Client: The site on our target, ferrous iron transport protein A from Eubacteriales, poses a mixed chemical problem. A greasy patch of leucine, isoleucine, phenylalanine and methionine lies beside charged side chains and strand backbone that wants hydrogen bonds. A binder has to satisfy all of them at once. Here are the sequences, each numbered straight along the chain shown.
Target: MFPLTFGEAGDNLMIQQVGGSEEVKKHLGDLGFVPGASLRVISSHNGDMIIDLKGTKLAITREMASKVRTDKLNSKF
Starting nanobody: QVQLVETGGGLVQPGGSLKLSCAASGSTSGLHLMGWYRQAPGKQRELVATMLFGIAILSEDSVKGRFTISRDNAKNTVYLQMNSLKPEDTAVYYCNAAPGIHSEEQYWGQGTQVTVSS

Predicted structure:
Amino acid sequence: MFPLTFGEAGDNLMIQQVGGSEEVKKHLGDLGFVPGASLRVISSHNGDMIIDLKGTKLAITREMASKVRTDKLNSKF
Amino acid sequence: QVQLVETGGGLVQPGGSLKLSCAASGSTSGLHLMGWYRQAPGKQRELVATMLFGIAILSEDSVKGRFTISRDNAKNTVYLQMNSLKPEDTAVYYCNAAPGIHSEEQYWGQGTQVTVSS
Repeated sequence: MFPLTFGEAGDNLMIQQVGGSEEVKKHLGDLGFVPGASLRVISSHNGDMIIDLKGTKLAITREMASKVRTDKLNSKF
Repeated sequence: QVQLVETGGGLVQPGGSLKLSCAASGSTSGLHLMGWYRQAPGKQRELVATMLFGIAILSEDSVKGRFTISRDNAKNTVYLQMNSLKPEDTAVYYCNAAPGIHSEEQYWGQGTQVTVSS
């Protein structure tokens, strides 16, 4: 389990935990940022990222990405 | 109880840049979603970009890479940096704020005109 900021372009990741206050987690959950959701990293630069979450492209800051814990999907080659 | 004031619109030549600002005042705590919509003559209002905490929801490819949304939480202000402007970007740009994505409570500014003359 690692912070989303370590994701690289092309990674398929599963969200394991979303940090922040309960209010932050509730609102991010409305976007689909919940444990068990999958995402694909489209690009990253210094931890700022563009991701695809359920078909919606989102730009996420390094600070917010650091609060999202993930695991790789299909970690086998 | 919440007032949104847009500034930064105007007339600009194709290829030019503008930076829109929207300052929120009043009972602003809890307005976690702030962003920009636009409406061209004869078209429906469409999302340009909106921001929820550190996450920006991006509009269609036609504006990607040209427009950047940012937010200063200390000033309750959201910005839209618009570069490489095209005549197709001519519209009234509206600021929007809400507690969250599914909120019935929403606030709108009066809009600011952006005109890109060909």
How does the nanobody meet the site?

Consultant: Mostly through CDR2. Its Ile55 sits among the target's Leu28, Leu31, Phe33, Leu58, Ile60 and Met64, while the backbones of Gly54 and Ala56 hydrogen-bond to those of the target's Thr61 and Ala59. Leu52, Phe53 and Ile57 add greasy contacts around this core. In CDR1, His32 hydrogen-bonds to the target's Glu23; in CDR3, Ile101 and His102 reach the target's Leu31 and Asp30. Every verdict on binding here comes from a score calculated on a modelled interface; the structures are computed too, and nothing is measured.

Client: Take CDR3 first, with histidine 102 to glycine. What does that mutant do?

Consultant: Predicted binding is essentially unchanged, so the starting design remains the current lead. His102 rests against the target's Asp30, and Gly102 has no steady contact with the target. That single contact probably contributes little in this design.

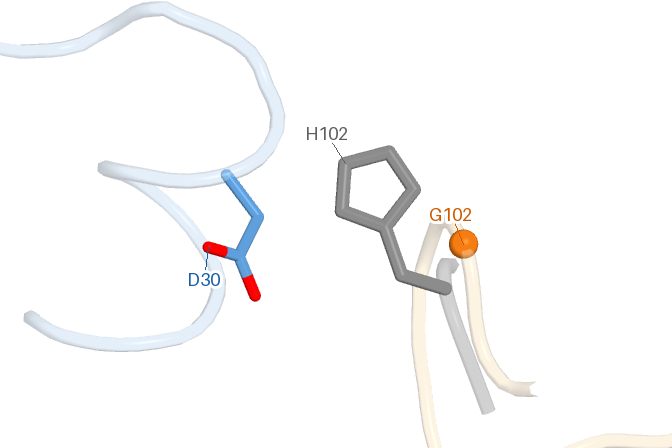
Histidine 102 to glycine, beside the target's Asp30, with the old side chain gray, the new residue orange and the target blue. Only one of the repeated predictions is pictured each time, with dashes for its possible hydrogen bonds; some don't hold up in repeat predictions, and the text doesn't count them.

Client: The next mutant has three swaps: isoleucine 55 to methionine and alanine 56 to phenylalanine in CDR2, plus histidine 102 to lysine in CDR3.

Consultant: It is far less likely to bind, by the model, and is dropped. The swaps disturb the greasy core, the backbone pairing with the target's Ala59 and the contact with its Asp30. The model cannot place the mutant with confidence, so its new contacts are unknown. Phenylalanine's bulk at 56 may hurt, but the three effects can't be separated.

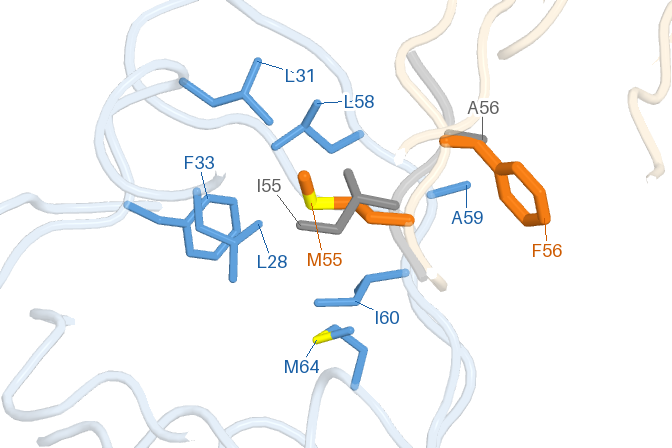
Isoleucine 55 to methionine and alanine 56 to phenylalanine, near the target's Leu28, Leu31, Phe33, Leu58, Ala59, Ile60 and Met64.

Client: And isoleucine 101 to asparagine, alone, in CDR3?

Consultant: This one is predicted to bind far more weakly, so the lead stands. Ile101 lies against the target's Leu31, a greasy neighbor that a polar amide probably suits less well. No reliable placement emerges for Asn101.

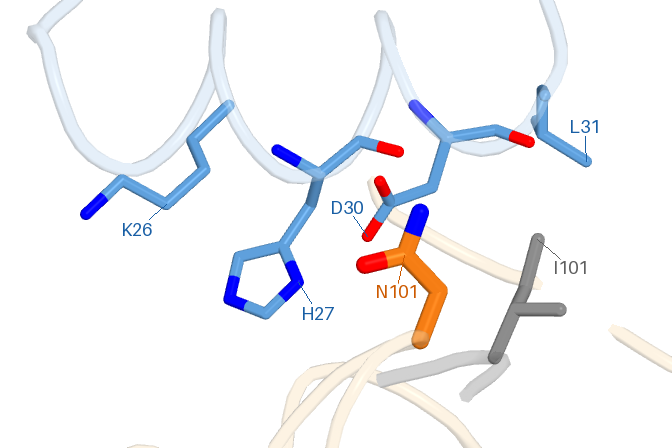
Isoleucine 101 to asparagine, laid onto the earlier design's pose, near the target's Lys26, His27, Asp30 and Leu31.

Client: One position back, glycine 100 to phenylalanine puts a large aromatic ring into CDR3.

Consultant: It is inferior by the score, and the current lead keeps its glycine. Gly100 only grazes the target's His27. The ring may be too big for the space, though with no trustworthy pose that remains a guess.

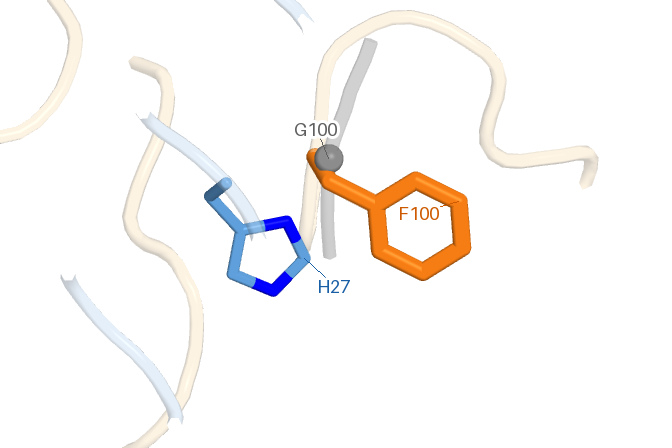
Glycine 100 to phenylalanine, near the target's His27.

Client: Now another triple: phenylalanine 53 to leucine and isoleucine 55 to valine in CDR2, with isoleucine 101 to proline in CDR3.

Consultant: Predicted binding is reduced, and none of the three is carried forward. In the lead, Phe53 touches the target's Val24 and His27, Ile55 fills the greasy core and Ile101 meets Leu31. The mutant's own contacts can't be read with confidence, and nothing here shows which swap does the damage.

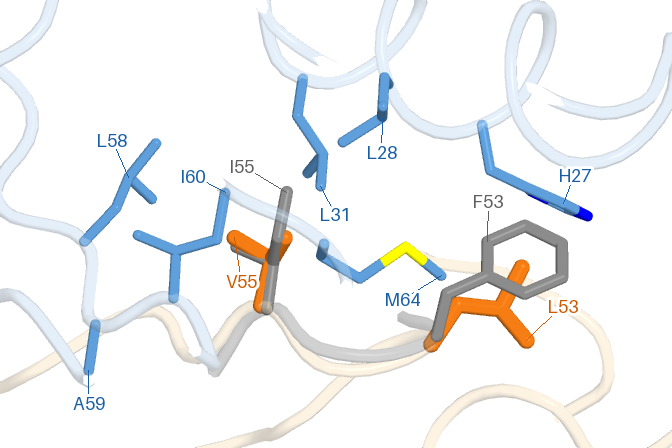
Isoleucine 55 to valine and phenylalanine 53 to leucine, near the target's His27, Leu28, Leu31, Leu58, Ala59, Ile60 and Met64.

Client: What about proline 99 to tyrosine, also in CDR3?

Consultant: That makes a poorer predicted binder, so Pro99 stays. The proline has only a slight contact with the target's His27, and the tyrosine has no dependable pose. The contacts don't explain the loss.

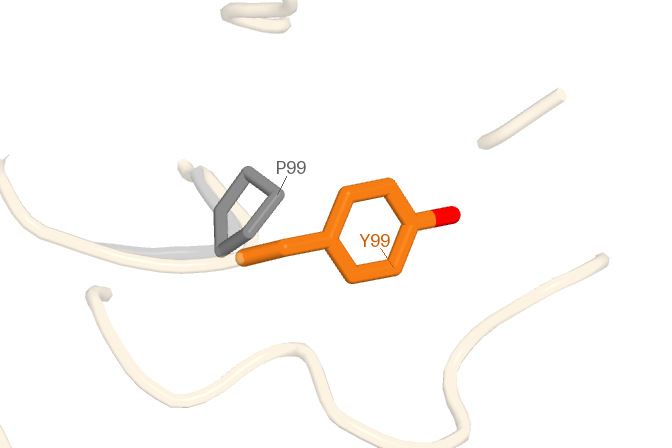
Proline 99 to tyrosine, laid onto the earlier design's pose, with no target residue close enough to be drawn.

Client: Three swaps again: glycine 54 to isoleucine and leucine 58 to phenylalanine in CDR2, and glycine 100 to lysine in CDR3.

Consultant: By the model, this mutant is much less likely to bind, and the lead is unchanged. Gly54 pairs backbone to backbone with the target's Thr61; Leu58 lightly touches the target's Lys57 and Ala59; Gly100 grazes His27. All three replacements are larger, so crowding is possible, but the result can't be pinned on any one of them.

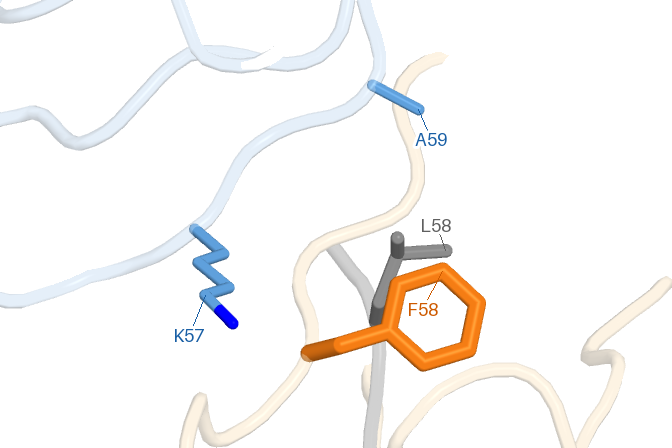
Leucine 58 to phenylalanine, near the target's Lys57 and Ala59.

Client: Next, isoleucine 55 to valine by itself, at the center of CDR2.

Consultant: It is superior by the score and becomes the current lead. Val55 keeps the contacts with the target's Leu28, Leu31, Phe33, Leu58 and Ile60, losing only Met64. A slightly smaller greasy side chain may fit better here. It also suggests that the earlier triple with this swap suffers from leucine 53, proline 101 or both.

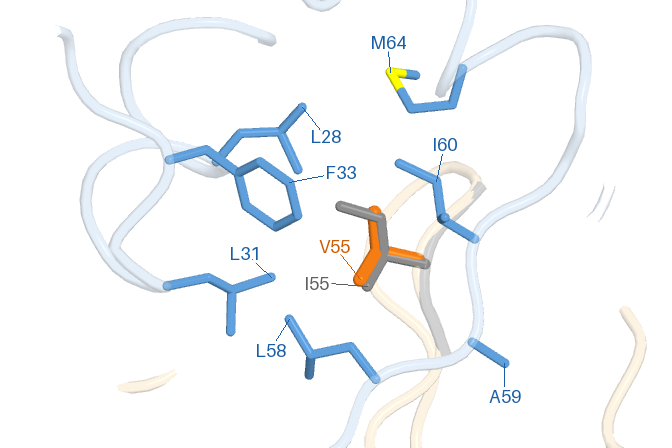
Isoleucine 55 to valine, near the target's Leu28, Leu31, Phe33, Leu58, Ala59, Ile60 and Met64.

Client: Does the same trim work two positions on, isoleucine 57 to valine?

Consultant: No, it is predicted to bind far more weakly, and Ile57 stays. That isoleucine touches the target's Leu31 and Leu58. Valine is shorter and may reach them less well, but the model offers no firm pose to check.

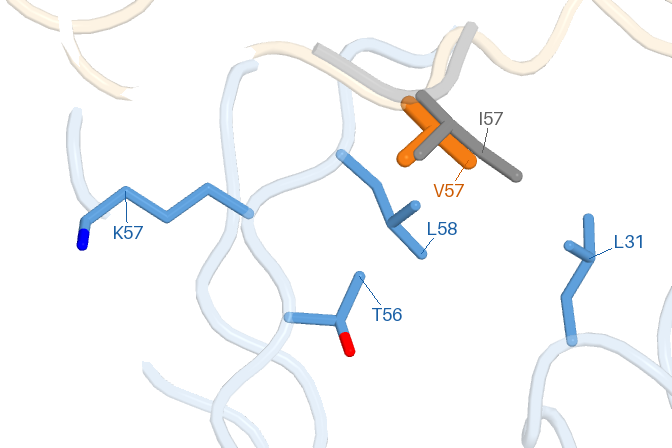
Isoleucine 57 to valine, near the target's Leu31, Thr56, Lys57 and Leu58.

Client: A CDR2 triple follows: leucine 52 to tyrosine, glycine 54 to asparagine and valine 55 to threonine.

Consultant: Predicted binding is sharply reduced, so the lead keeps all three of its residues. Leu52 contacts the target's His27 and Leu31, Gly54 pairs with Thr61, and Val55 fills the greasy core. Threonine brings a polar hydroxyl into that core, a plausible fault, but the swaps arrive together and the pose is uncertain.

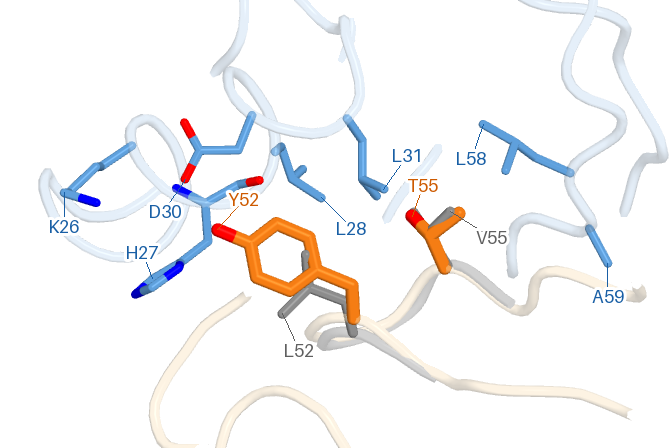
Valine 55 to threonine and leucine 52 to tyrosine, laid onto the earlier design's pose, near the target's Lys26, His27, Leu28, Asp30, Leu31, Leu58 and Ala59.

Client: Then valine 55 to serine alone gives a cleaner test.

Consultant: It is a much poorer predicted binder and is set aside. Serine is small and polar, whereas Val55 is surrounded by the target's leucines, Phe33 and Ile60. Losing greasy surface there is the likely cost, even though Ser55 itself can't be placed confidently.

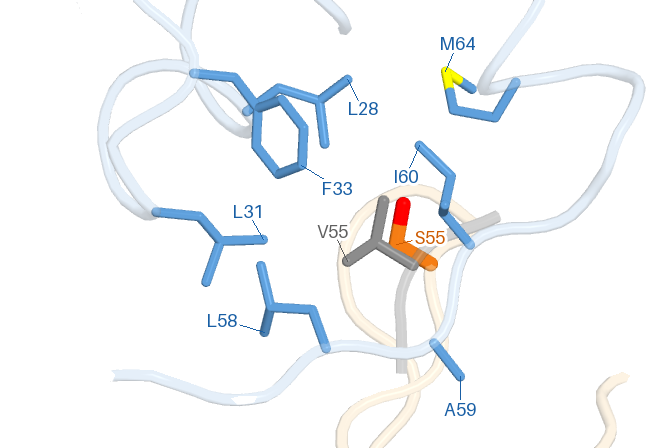
Valine 55 to serine, laid onto the earlier design's pose, near the target's Leu28, Leu31, Phe33, Leu58, Ala59, Ile60 and Met64.

Client: At the start of the CDR2 contact stretch, leucine 52 to isoleucine only changes the side chain's shape.

Consultant: Predicted binding is improved, and Ile52 joins Val55 in the current lead. Leu52 touches the target's His27 and Leu31; Ile52 keeps only the His27 contact. The contacts therefore don't account for the gain.

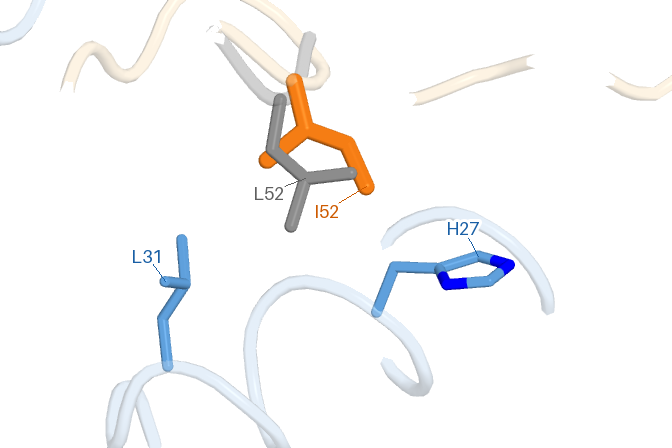
Leucine 52 to isoleucine, near the target's His27 and Leu31.

Client: Back in CDR3, isoleucine 101 to glutamate introduces a negative charge.

Consultant: By the model it is far less likely to bind, and the lead holds. Ile101 now touches both Asp30 and Leu31 of the target. A negative charge beside Asp30 is probably unwelcome, though no confident pose shows where Glu101 goes.

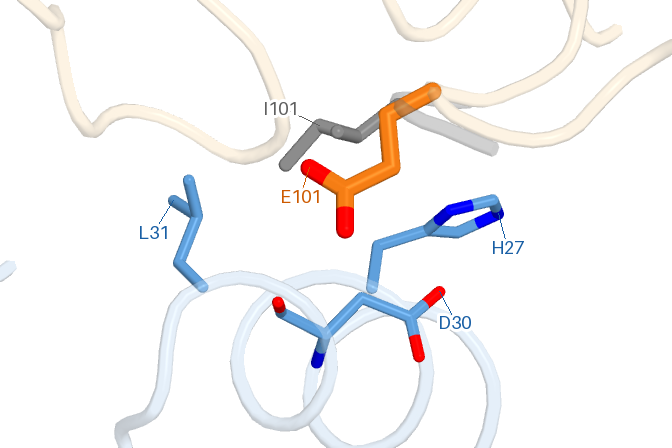
Isoleucine 101 to glutamate, laid onto the earlier design's pose, near the target's His27, Asp30 and Leu31.

Client: That same glutamate 101 returns alongside two CDR2 swaps, glycine 54 to glutamine and isoleucine 57 to lysine.

Consultant: This mutant is predicted to bind more tightly, and all three swaps enter the current lead. Gln54 keeps the backbone bond to the target's Thr61, adds hydrogen bonds to Thr61 and Glu63, and touches Met64. Lys57 trades the target's Leu31 for Thr56 while keeping Leu58. Glu101 now contacts Leu31 but not Asp30, and His102 gains a hydrogen bond to Asp30's backbone. Since glutamate 101 alone scores far worse, its CDR2 partners seem to matter, but their shares are unknown.

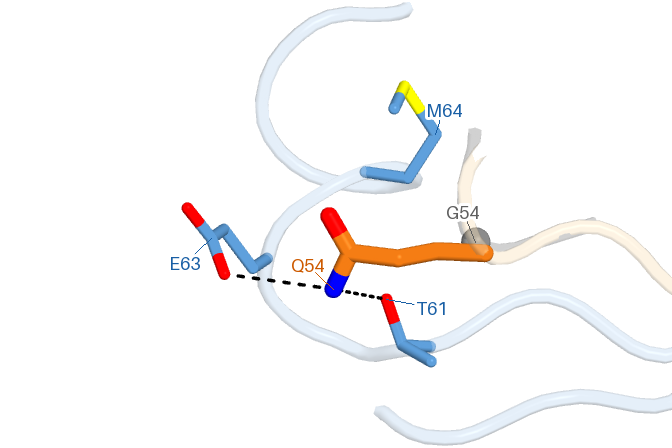
Glycine 54 to glutamine, near the target's Thr61, Glu63 and Met64.

Client: Now phenylalanine 53 to tryptophan, glutamine 54 to tryptophan and leucine 58 to aspartate, all in CDR2.

Consultant: It is far inferior by the score and is not kept. Phe53 contacts the target's Glu23, Val24 and His27; Gln54 has its new polar bonds; Leu58 pairs through its backbone with the target's Lys57 and touches Ala59. Tryptophan 54 can't replace glutamine's amide, one possible cost among three that remain entangled.

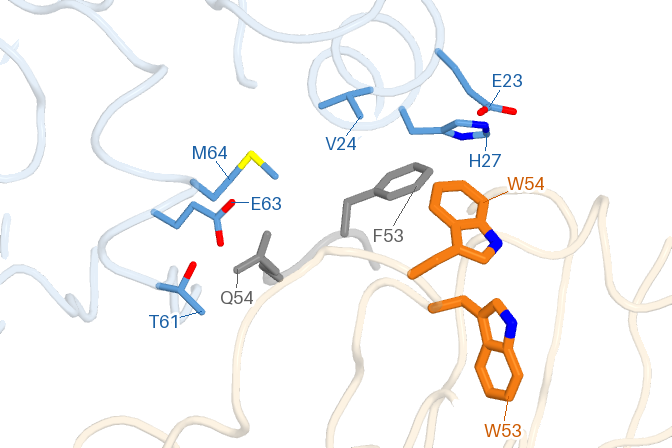
Glutamine 54 to tryptophan and phenylalanine 53 to tryptophan, laid onto the earlier design's pose, near the target's Glu23, Val24, His27, Thr61, Glu63 and Met64.

Client: Another CDR2 triple: isoleucine 52 to arginine, glutamine 54 to alanine and alanine 56 to serine.

Consultant: Predicted binding drops heavily, and the lead is untouched. Ile52 touches the target's His27 and Leu31, and Ala56 pairs with Ala59. Alanine 54 has no amide to bond with Thr61 or Glu63, which may contribute, but no swap can be singled out.

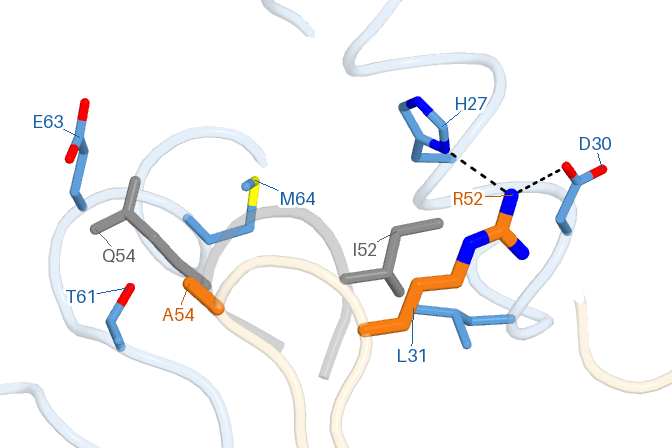
Glutamine 54 to alanine and isoleucine 52 to arginine, near the target's His27, Asp30, Leu31, Thr61, Glu63 and Met64.

Client: And leucine 58 to proline alone, at the end of that stretch?

Consultant: That is a far poorer predicted binder, so Leu58 remains. Its backbone hydrogen-bonds with that of the target's Lys57. Proline is rigid and lacks a backbone N–H, so it probably upsets this pairing, although the pose is too uncertain to confirm it.

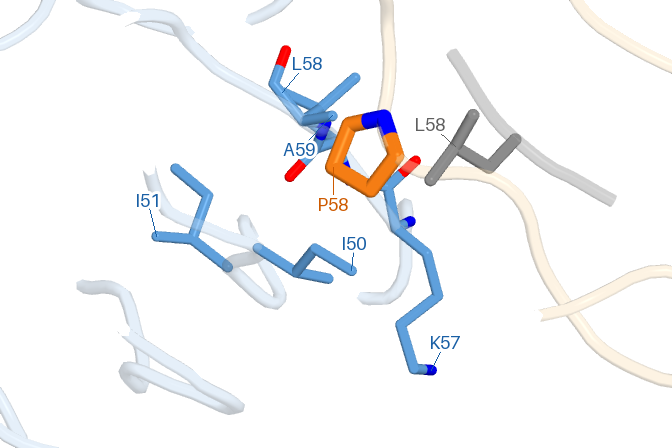
Leucine 58 to proline, laid onto the earlier design's pose, near the target's Ile50, Ile51, Lys57, Leu58 and Ala59.

Client: Histidine 102 comes up again, this time to phenylalanine.

Consultant: It is predicted to bind more weakly, and the histidine stays. Phe102 still lies against the target's Asp30 but loses the hydrogen bond to its backbone, which a greasy ring can't make. Glycine 102 costs nothing in the starting design, where that bond is absent.

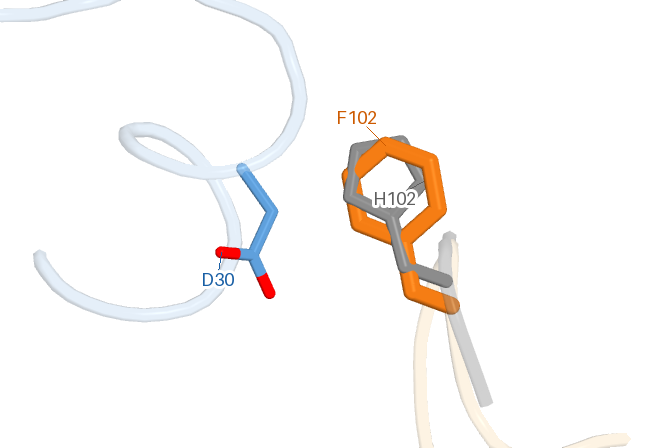
Histidine 102 to phenylalanine, near the target's Asp30.

Client: Finally, valine 55 to glycine removes the central side chain altogether.

Consultant: By the model, binding becomes far less likely, and the lead keeps Val55. Glycine leaves nothing to fill the space among the target's Leu28, Leu31, Phe33, Leu58 and Ile60, the probable reason, though the mutant has no settled pose.

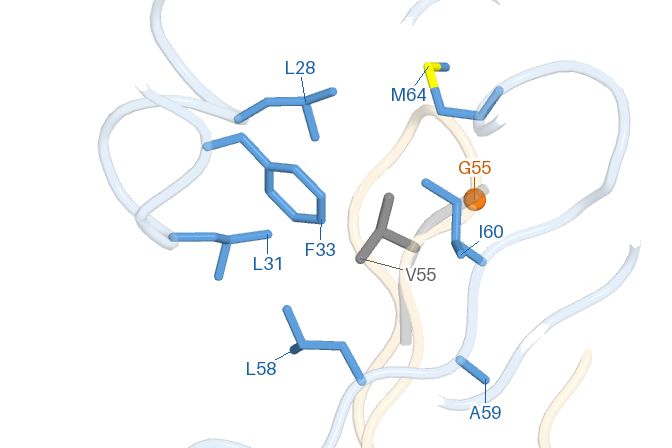
Valine 55 to glycine, laid onto the earlier design's pose, near the target's Leu28, Leu31, Phe33, Leu58, Ala59, Ile60 and Met64.

Client: So which design comes out on top?

Consultant: The one with Ile52, Gln54, Val55, Lys57 and Glu101. It is a far better predicted binder than the starting nanobody, with a confidently modelled interface.
Final nanobody: QVQLVETGGGLVQPGGSLKLSCAASGSTSGLHLMGWYRQAPGKQRELVATMIFQVAKLSEDSVKGRFTISRDNAKNTVYLQMNSLKPEDTAVYYCNAAPGEHSEEQYWGQGTQVTVSS

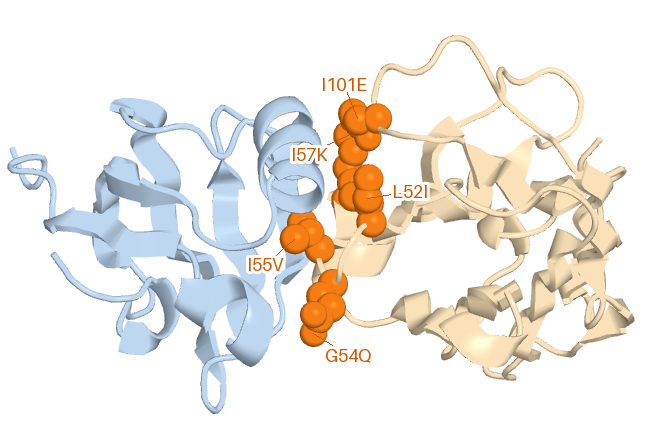
The whole final complex, target pale blue and nanobody pale orange, with the side chains that differ from the start as orange spheres.

Client: What, then, does this target want from a binder?

Consultant: The predictions favor a compact greasy side chain at 55: valine over isoleucine, with serine and glycine far worse. Position 52 favors isoleucine over leucine. At 54, a long polar side chain such as glutamine can reach the target's Thr61 and Glu63, though its gain comes in company. Leu58 is best left alone, since proline there is heavily penalized; keeping Ala56 and Phe53 is prudent, but their replacements are tested only in groups.

Position 57 accepts lysine in the winning combination, while valine alone does badly. Position 101 depends on its surroundings: glutamate fails alone yet belongs to the best design. Histidine suits 102 once it bonds to Asp30's backbone. His32, bonded to the target's Glu23, is never varied, so its importance is untested. Above all, the predictions advise against polar or missing side chains at 55, proline at 58, and large aromatics at 99 or 100.